User: The target is a polyketide cyclase from the Bacteroidota/Chlorobiota group, and the binder is an antibody Fv. How does the starting design sit on it?

Target: MNKSIKTEIIINASKEKVWNILTDFHNYPTWNPFIISIEGKLGKGEKLRNTLLSAGKKFVFKPAILSVVSYQYFDWLGRLFIPGIFDGHNSFEIDELSSYQVRLLHSEHFSGILSTYILKKIGNDTRNNFVSMNQAVKALAENKN

Starting design: VH: DVQLQESGPSLVKPSQTLSLTCSVTGDDVDNVLLSWIRKFPGNRLEYMGYVYGDILEIYNPSLKSRISITRDTSKNQYYLDLNSVTTEDTATYYCANMETGYWGQGTLVTVSA VL: DIVLTQSPATLSVTPGNSVSLSCRASQSVGSFLHWYQQKSHESPRLLIKAASTRASGIPSRFSGSGSGTDFTLSINSVETEDFGMYFCQQIGTVHPTFGGGTKLEIK

Modelled complex:
Amino acid sequence: MNKSIKTEIIINASKEKVWNILTDFHNYPTWNPFIISIEGKLGKGEKLRNTLLSAGKKFVFKPAILSVVSYQYFDWLGRLFIPGIFDGHNSFEIDELSSYQVRLLHSEHFSGILSTYILKKIGNDTRNNFVSMNQAVKALAENKN
Amino acid sequence: DVQLQESGPSLVKPSQTLSLTCSVTGDDVDNVLLSWIRKFPGNRLEYMGYVYGDILEIYNPSLKSRISITRDTSKNQYYLDLNSVTTEDTATYYCANMETGYWGQGTLVTVSA
Amino acid sequence: DIVLTQSPATLSVTPGNSVSLSCRASQSVGSFLHWYQQKSHESPRLLIKAASTRASGIPSRFSGSGSGTDFTLSINSVETEDFGMYFCQQIGTVHPTFGGGTKLEIK
């Protein structure tokens, strides 16, 4: 089982608009088909409580933000339970192609004692959820909703 | 903040199914890494299984097809079913939050004719 | 399954003295080992998580050490309230297991 998911999408919008969508955690329930809520604040070391929806089932994931570079990048290291059981390093990177177009890179690497077991059950769905989320960001950023 | 409390019968006859309830307060059942653990006479502890939402369901191999752990999200409860019990299943049964290490008070179940 | 062997099975101590309890795993569990205390008619209480981290509210006289296969719970200056059973638990594999316990009793 590949423990890394790497996706990308071209979005015809400014980096500021894409950044604001990704970092407005309060509004995630209104647009995000995968991360249906985030409780917490954007900032290095801030702890979040993320609720994920996959195949009609909910999961709670509790990451800590590792870094924030405004309009460019943020990542988190999350854990489902205690550290070392099921951990995920998730990143969002906005690669500015022009003032009106970006490439969004959305990646995660999973590790921990239960990672192989959990990914065997949810791995393919998780990749599809990343793709669906990227498409939702694109649609929202390009004003298609 | 999460509280756990076991309930169910104190006496079960051999060959029947032992059914216990773990009531959860302070968080949704889907957010709790829930385990069932039993303590035999003589102070031996045994993990029976643990679950988390629909993504984890791991049972002790020694209990194999006899055990199931299910939940009811509307009642915020977990359930333990142990089929075909014998007197060797007499124990105190606990539900516990595997993440925090907090255990319920436990409930003694005696399997006897 | 990983077998946890606790020694000694029974440890008699005079209050005020210090003791060490041993837990040995049949194969490495990294640092994924917890220590519990259980007094008569009570539920187990988490003392030490992840080999060496004291749980909230646990007195500083309790400490844990070790990694891999050999782990120790130390109790400095045992108090009368400390008598009871002590269990180690590993969660370093998919199937958690417990040790057989050490009974700490008054000498």
């Amino acid at each position: 089982m590949n423990k890394s998911i790497k996706t990308e999408i071209i979005i015809n919008a400014s980096k500021e608009k894409v950044w604001n969508i990704l970092t407005d955690f309060h509004n995630y329930p209104t647009w995000n088909p995968f991360i249906i809520s985030i409780e917490g604040k954007l900032g290095k070391g801030e702890k979040l409580r993320n609720t994920l929806l996959s195949a009609g089932k909910k999961f709670v994931f509790k990451p800590a933000i590792l870094s924030v570079v405004s309009y460019q990048y943020f990542d988190w290291l999350g854990r489902l339970f205690i550290p070392g059981i099921f951990d995920g390093h998730n990143s969002f990177e906005i690669d500015e192609l022009s003032s009106y177009q970006v490439r969004l890179l959305h990646s995660e690497h999973f590790s921990g004692i239960l990672s192989t077991y959990i990914l065997k059950k949810i791995g393919n769905d998780t990749r599809n959820n990343f793709v669906s989320m990227n498409q939702a960001v694109k649609a929202l950023a390009e004003n298609k909703n | 903040d999460v509280q756990l409390q076991e309930s169910g019968p104190s006496l079960v006859k051999p060959s029947q199914t032992l059914s216990l309830t773990c009531s959860v307060t302070g968080d949704d059942v889907d957010n709790v890494l829930l385990s069932w653990i039993r303590k035999f006479p003589g102070n031996r502890l045994e993990y029976m299984g643990y679950v988390y939402g629909d993504i984890l369901e791991i049972y002790n191999p020694s209990l194999k097809s006899r055990i199931s752990i299910t939940r009811d999200t509307s009642k915020n409860q977990y359930y333990l079913d142990l089929n075909s019990v014998t007197t060797e299943d007499t124990a105190t049964y606990y539900c516990a939050n595997m993440e925090t290490g907090y255990w319920g008070q436990g409930t003694l179940v005696t399997v006897s004719a | 399954d990983i077998v946890l062997t606790q020694s000694p099975a029974t440890l008699s101590v005079t209050p005020g003295n210090s003791v060490s309890l041993s837990c040995r795993a049949s194969q490495s569990v990294g640092s994924f080992l917890h220590w519990y205390q259980q007094k008569s008619h009570e539920s187990p209480r988490l003392l030490i998580k992840a080999a060496s981290t004291r749980a909230s509210g646990i007195p500083s006289r309790f400490s844990g050490s070790g990694s891999g296969t050999d782990f120790t719970l130390s109790i400095n200056s045992v108090e009368t309230e400390d008598f009871g059973m002590y269990f180690c638990q590993q969660i370093g594999t998919v199937h958690p297991t417990f040790g057989g316990g050490t009974k700490l009793e008054i000498k």

Model: It covers a largely hydrophobic patch. Heavy L33, Y52 and E99 gather around target F81. In CDR-H2, heavy D54 meets target K57, while heavy I55 through I58 lie along target L114 and the helix bearing Y117, I118 and I122. Light F32 rests against target G84 and I113, and light V94 against target L114.

All structures and binding outcomes here are computed, not measured. Numbering is sequential along each chain, and each round is compared with the template, the best design so far.

User: What does heavy E99→Q + light F32→S do?

Model: It makes a far poorer predicted binder. In the template, heavy E99 touches target F81, and light F32 covers target G84 and I113. The variant cannot be placed reliably, so the effects of losing the charge and the ring cannot be separated.

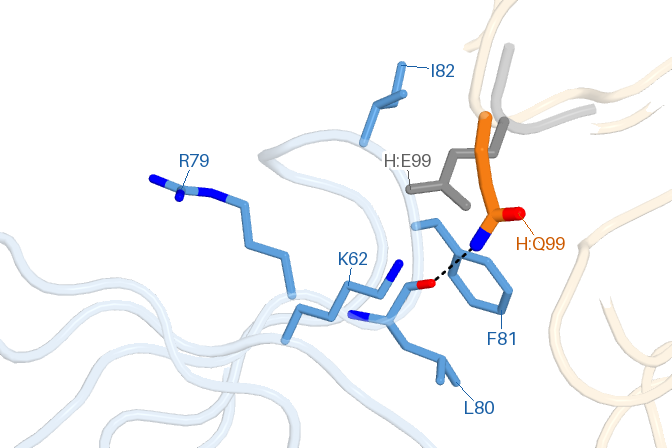
Heavy E99→Q near target K62, R79 and F81, with the old side chain gray, the new one orange and target residues blue. These views use one predicted model apiece and draw its polar contacts as dashes; the description keeps to bonds found in a majority of the models.

User: And heavy L33→F + light F32→Y?

Model: Predicted binding is about the same, so the template stays. Heavy F33 reaches target L80 as well as F81. Light Y32 keeps the old contacts, adds target I82 and I85, and hydrogen-bonds to the target P83 backbone. Target F81 gains heavy M98 but loses heavy Y52 and L56, so gains and losses may cancel.

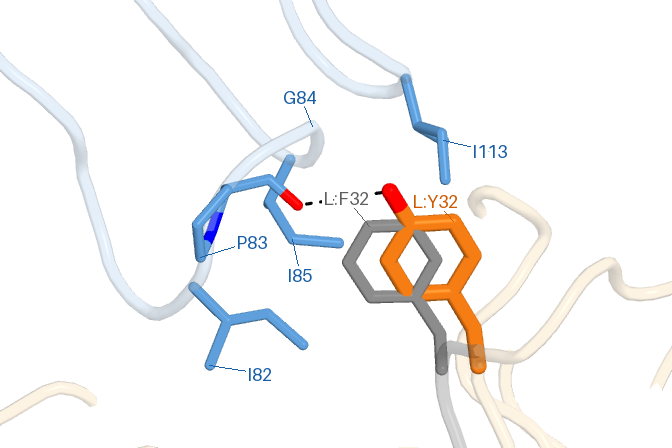
Light F32→Y beside target I82, P83, G84, I85 and I113.

User: What about light G92→K?

Model: This is a much poorer predicted binder. The CDR-L3 glycine only grazes target I113, and with lysine no dependable binding arrangement emerges. A long, charged side chain may not fit beside that nonpolar residue.

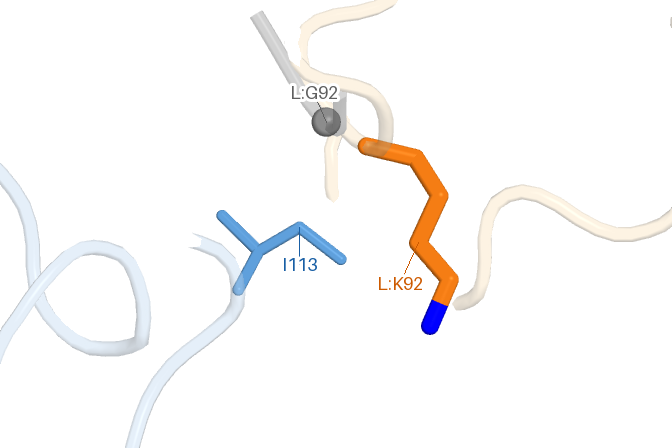
Light G92→K next to target I113.

User: How does heavy L56→I fare?

Model: It gives a better predicted binder and becomes the template. Leucine touches target F81, L114, Y117 and I118. Isoleucine keeps only L114 and I118, while heavy I58 now also reaches target L114. Branching closer to the backbone may seat CDR-H2 more snugly against this hydrophobic surface.

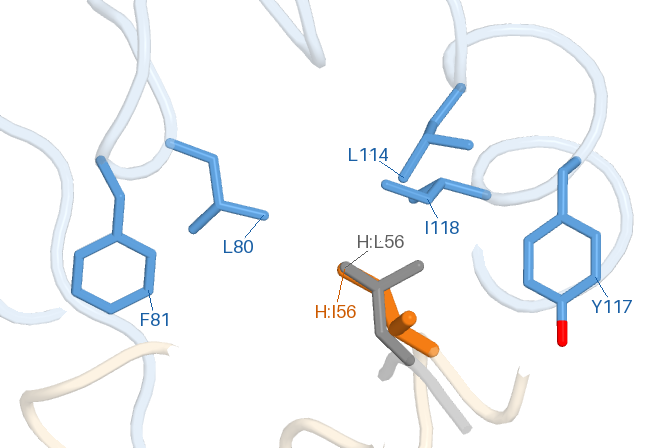
Heavy L56→I among target F81, L114, Y117 and I118.

User: What follows from heavy Y52→L + heavy E99→D?

Model: A far poorer predicted binder. In the new template, heavy Y52 contacts target F59, L80 and F81 and hydrogen-bonds to the V60 backbone; leucine retains only F81. Heavy D99, in CDR-H3, stays on target F81 but trades glutamate's salt bridges with target K62 and R79 for a hydrogen bond to the I82 backbone. CDR-H2 also loses target K57 and L114. Either shortened side chain could be responsible.

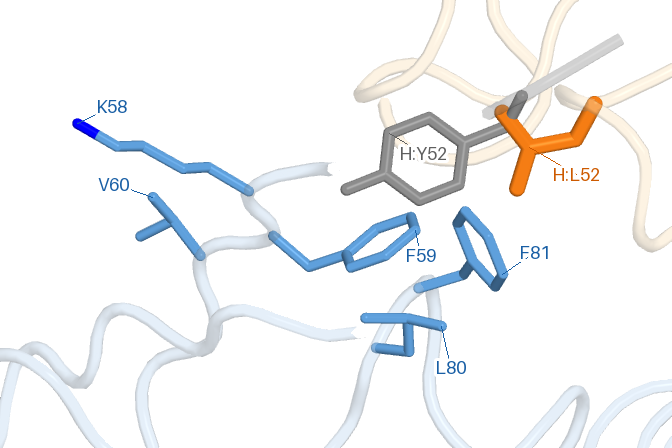
Heavy Y52→L with target F59, V60, L80 and F81.

User: And heavy I55→Q?

Model: The variant is a much poorer predicted binder. Isoleucine lies against target F59 and I122, whereas the glutamine design has no trustworthy placement. A polar amide probably suits these oily neighbours badly.

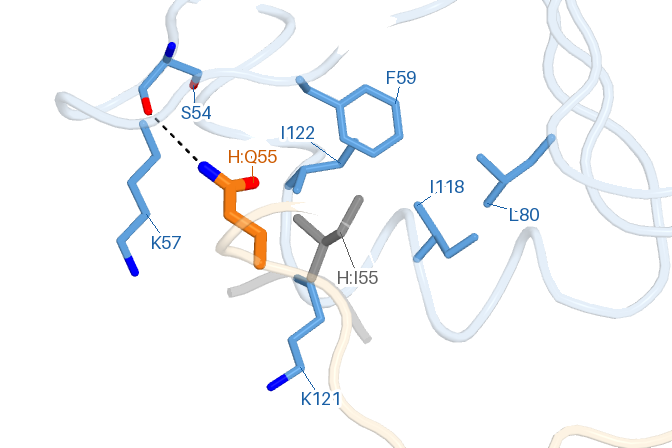
Heavy I55→Q near target F59, I118 and I122.

User: What happens with heavy V32→I?

Model: It yields a poorer predicted binder. This CDR-H1 valine just brushes target F81, and isoleucine makes no consistent contact. Heavy I56 gains target F81 and light I91 gains target I85, but heavy I56 and I58 both leave target L114. The added bulk may act indirectly, by nudging nearby loops.

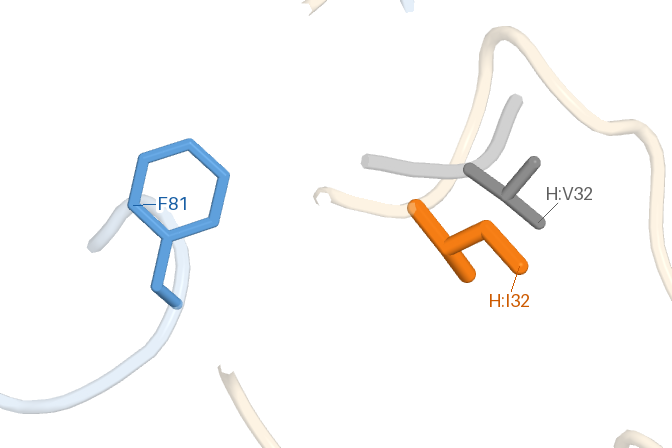
Heavy V32→I beside target F81.

User: How about heavy G53→S + heavy I56→F?

Model: Together they make a far poorer predicted binder. Glycine skims target F59, while serine hydrogen-bonds to target K57. Heavy F56 keeps target L114 and I118 and adds F81, but heavy I58 loses target L114. The ring may crowd the loop, though neither substitution is tested alone.

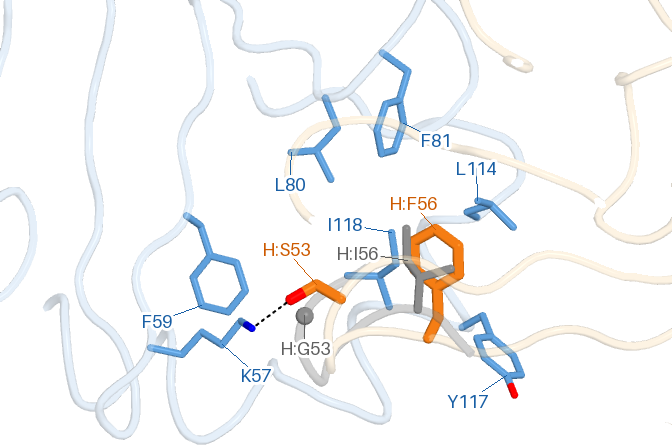
Heavy G53→S + heavy I56→F with target K57, F59, F81, L114 and I118.

User: And heavy G53→L + heavy D54→W?

Model: This pair makes a better predicted binder and is carried forward as the template. Heavy L53 settles against target F59, which glycine hardly reaches. Heavy W54 contacts target K57, as aspartate does, perhaps offering a broad ring to the lysine's hydrocarbon stem. Extra nonpolar coverage is a plausible reason, but the credit belongs to the pair.

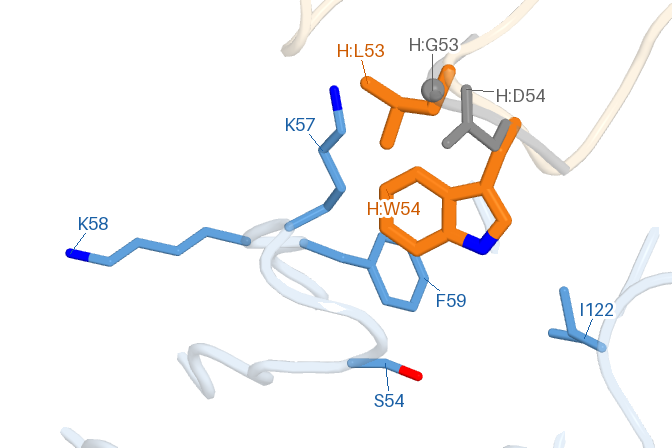
Heavy G53→L + heavy D54→W beside target K57 and F59.

User: What does heavy I56→P do?

Model: It leaves a much poorer predicted binder. Isoleucine sits on target L114 and I118, while the proline variant finds no convincing position. Proline restricts the backbone and removes its amide hydrogen, which may distort CDR-H2.

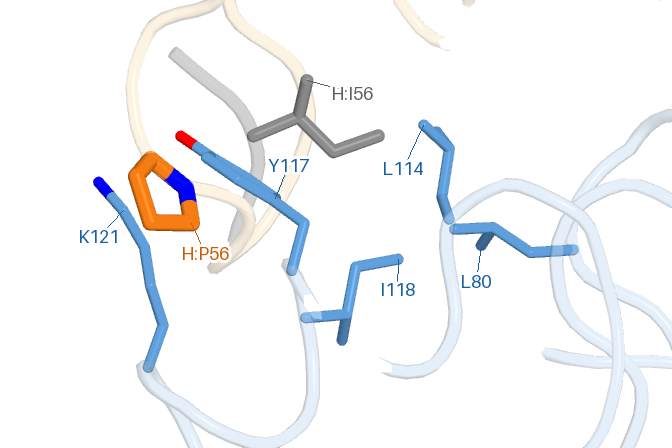
Heavy I56→P, laid onto the template's pose, near target L114, Y117 and I118.

User: What about heavy I55→W + heavy I56→V?

Model: That round produces a poorer predicted binder. Heavy W55 keeps target F59 and I118 and adds L80, F86 and I122. Heavy V56 holds target I118 but exchanges L114 for Y117. The wider contact does not pay off, possibly because tryptophan is too bulky or valine too short.

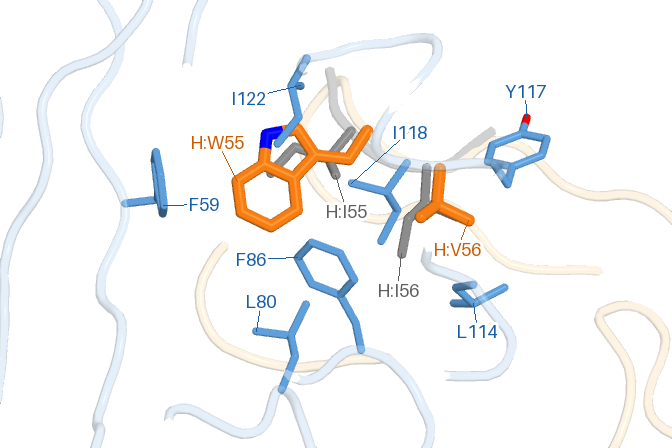
Heavy I55→W + heavy I56→V among target F59, F86, L114, Y117 and I118.

User: And heavy W54→D + heavy I56→L?

Model: Restoring these starting residues gives a far poorer predicted binder. Aspartate scarcely reaches target K57, where tryptophan rests. Heavy L56 adds target Y117 to L114 and I118, while heavy I55 slips from target F59 and I118 to I122. Heavy L53 is still present, so it seems unable to sustain the gains alone.

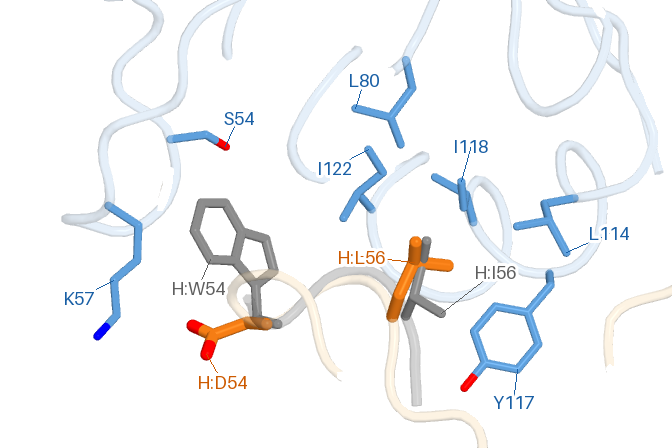
Heavy W54→D + heavy I56→L with target K57, L114, Y117 and I118.

User: How does heavy Y52→L fare by itself?

Model: It is a much poorer predicted binder. Leucine keeps target L80 and F81 but swaps F59 for I118, and the antibody shifts. Heavy D27 and D28 form salt bridges with target K62 and R49, respectively, and heavy N31 meets target V60. Meanwhile heavy W54, I55 and I56 lose target K57, I118 and L114, respectively. This suggests that the tyrosine holds CDR-H2 in place.

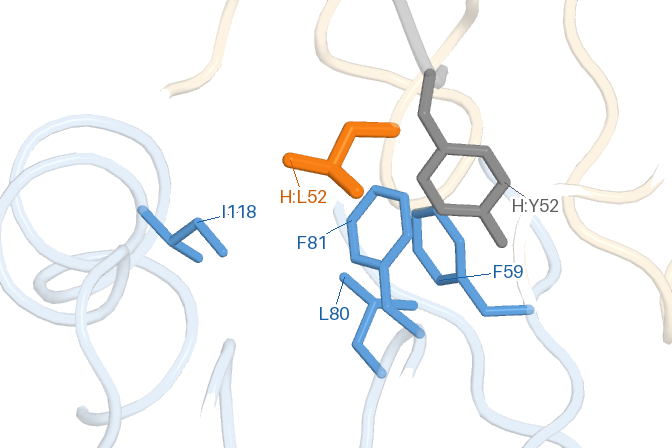
Heavy Y52→L among target F59, L80, F81 and I118.

User: What comes of heavy L33→Y + light F32→R?

Model: A far poorer predicted binder results. Heavy Y33 adds target L80 to F81, and light R32 keeps target G84 and I113 while hydrogen-bonding to the G84 backbone. However, heavy I56 loses target L114. Either the added bulk or the new charge might unsettle the fit.

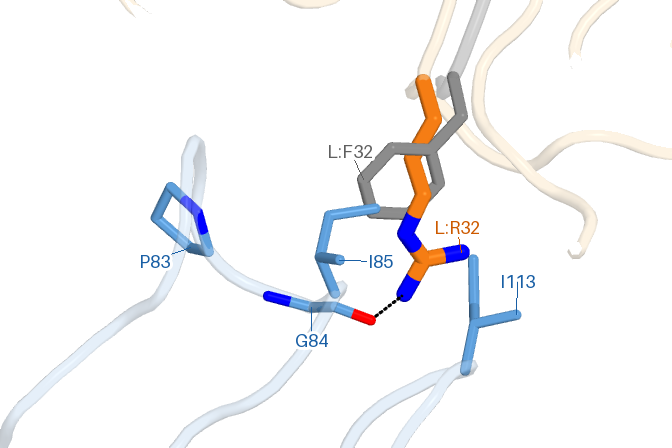
Light F32→R beside target P83, G84, I85 and I113.

User: And heavy L33→F alone?

Model: This substitution makes a poorer predicted binder. Both side chains touch target F81, but with phenylalanine, heavy I56 loses target L114, perhaps because the ring displaces CDR-H2. Its neutral pairing with light F32→Y uses a different template, so compensation by that tyrosine is only a possibility.

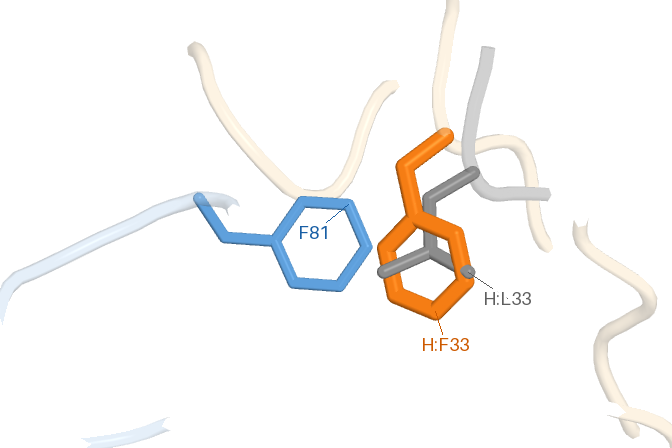
Heavy L33→F next to target F81.

User: Which design comes out best overall?

Model: The one carrying heavy G53→L + heavy D54→W + heavy L56→I. It is a far better predicted binder than the start, with a confidently modelled interface.

Final design: VH: DVQLQESGPSLVKPSQTLSLTCSVTGDDVDNVLLSWIRKFPGNRLEYMGYVYLWIIEIYNPSLKSRISITRDTSKNQYYLDLNSVTTEDTATYYCANMETGYWGQGTLVTVSA VL: DIVLTQSPATLSVTPGNSVSLSCRASQSVGSFLHWYQQKSHESPRLLIKAASTRASGIPSRFSGSGSGTDFTLSINSVETEDFGMYFCQQIGTVHPTFGGGTKLEIK

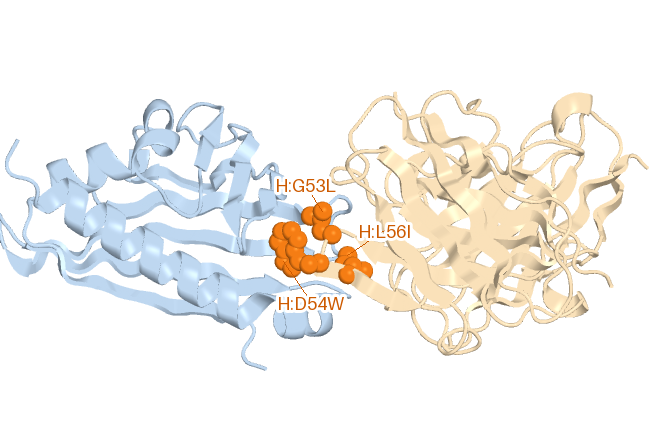
The whole final complex, with the target pale blue, the binder pale orange and side chains that differ from the start as orange spheres.

User: What does this target want from a binder?

Model: The predictions favor a closely fitted, hydrophobic CDR-H2. That means aromatic heavy Y52 across target F59, L80 and F81, with the heavy L53 and W54 pair over target F59 and K57. Medium-sized, branched isoleucines suit heavy 55 and 56, together covering target F59, L114 and I118. Heavy E57, through a backbone hydrogen bond, and heavy I58 hold target Y117.

Around that core, the favored design keeps heavy L33 and E99 on target F81, an aromatic light 32 by target G84 and I113, and nonpolar light I91 and V94 on target I82 and L114.

The predictions disfavor leucine at heavy 52, glutamine at heavy 55, proline at heavy 56, lysine at light 92, and enlarging heavy 32 or 33 alone. Several poorer predicted binders gain contacts while CDR-H2 loses touch with target L114, so preserving that loop's fit appears to matter more than adding interactions.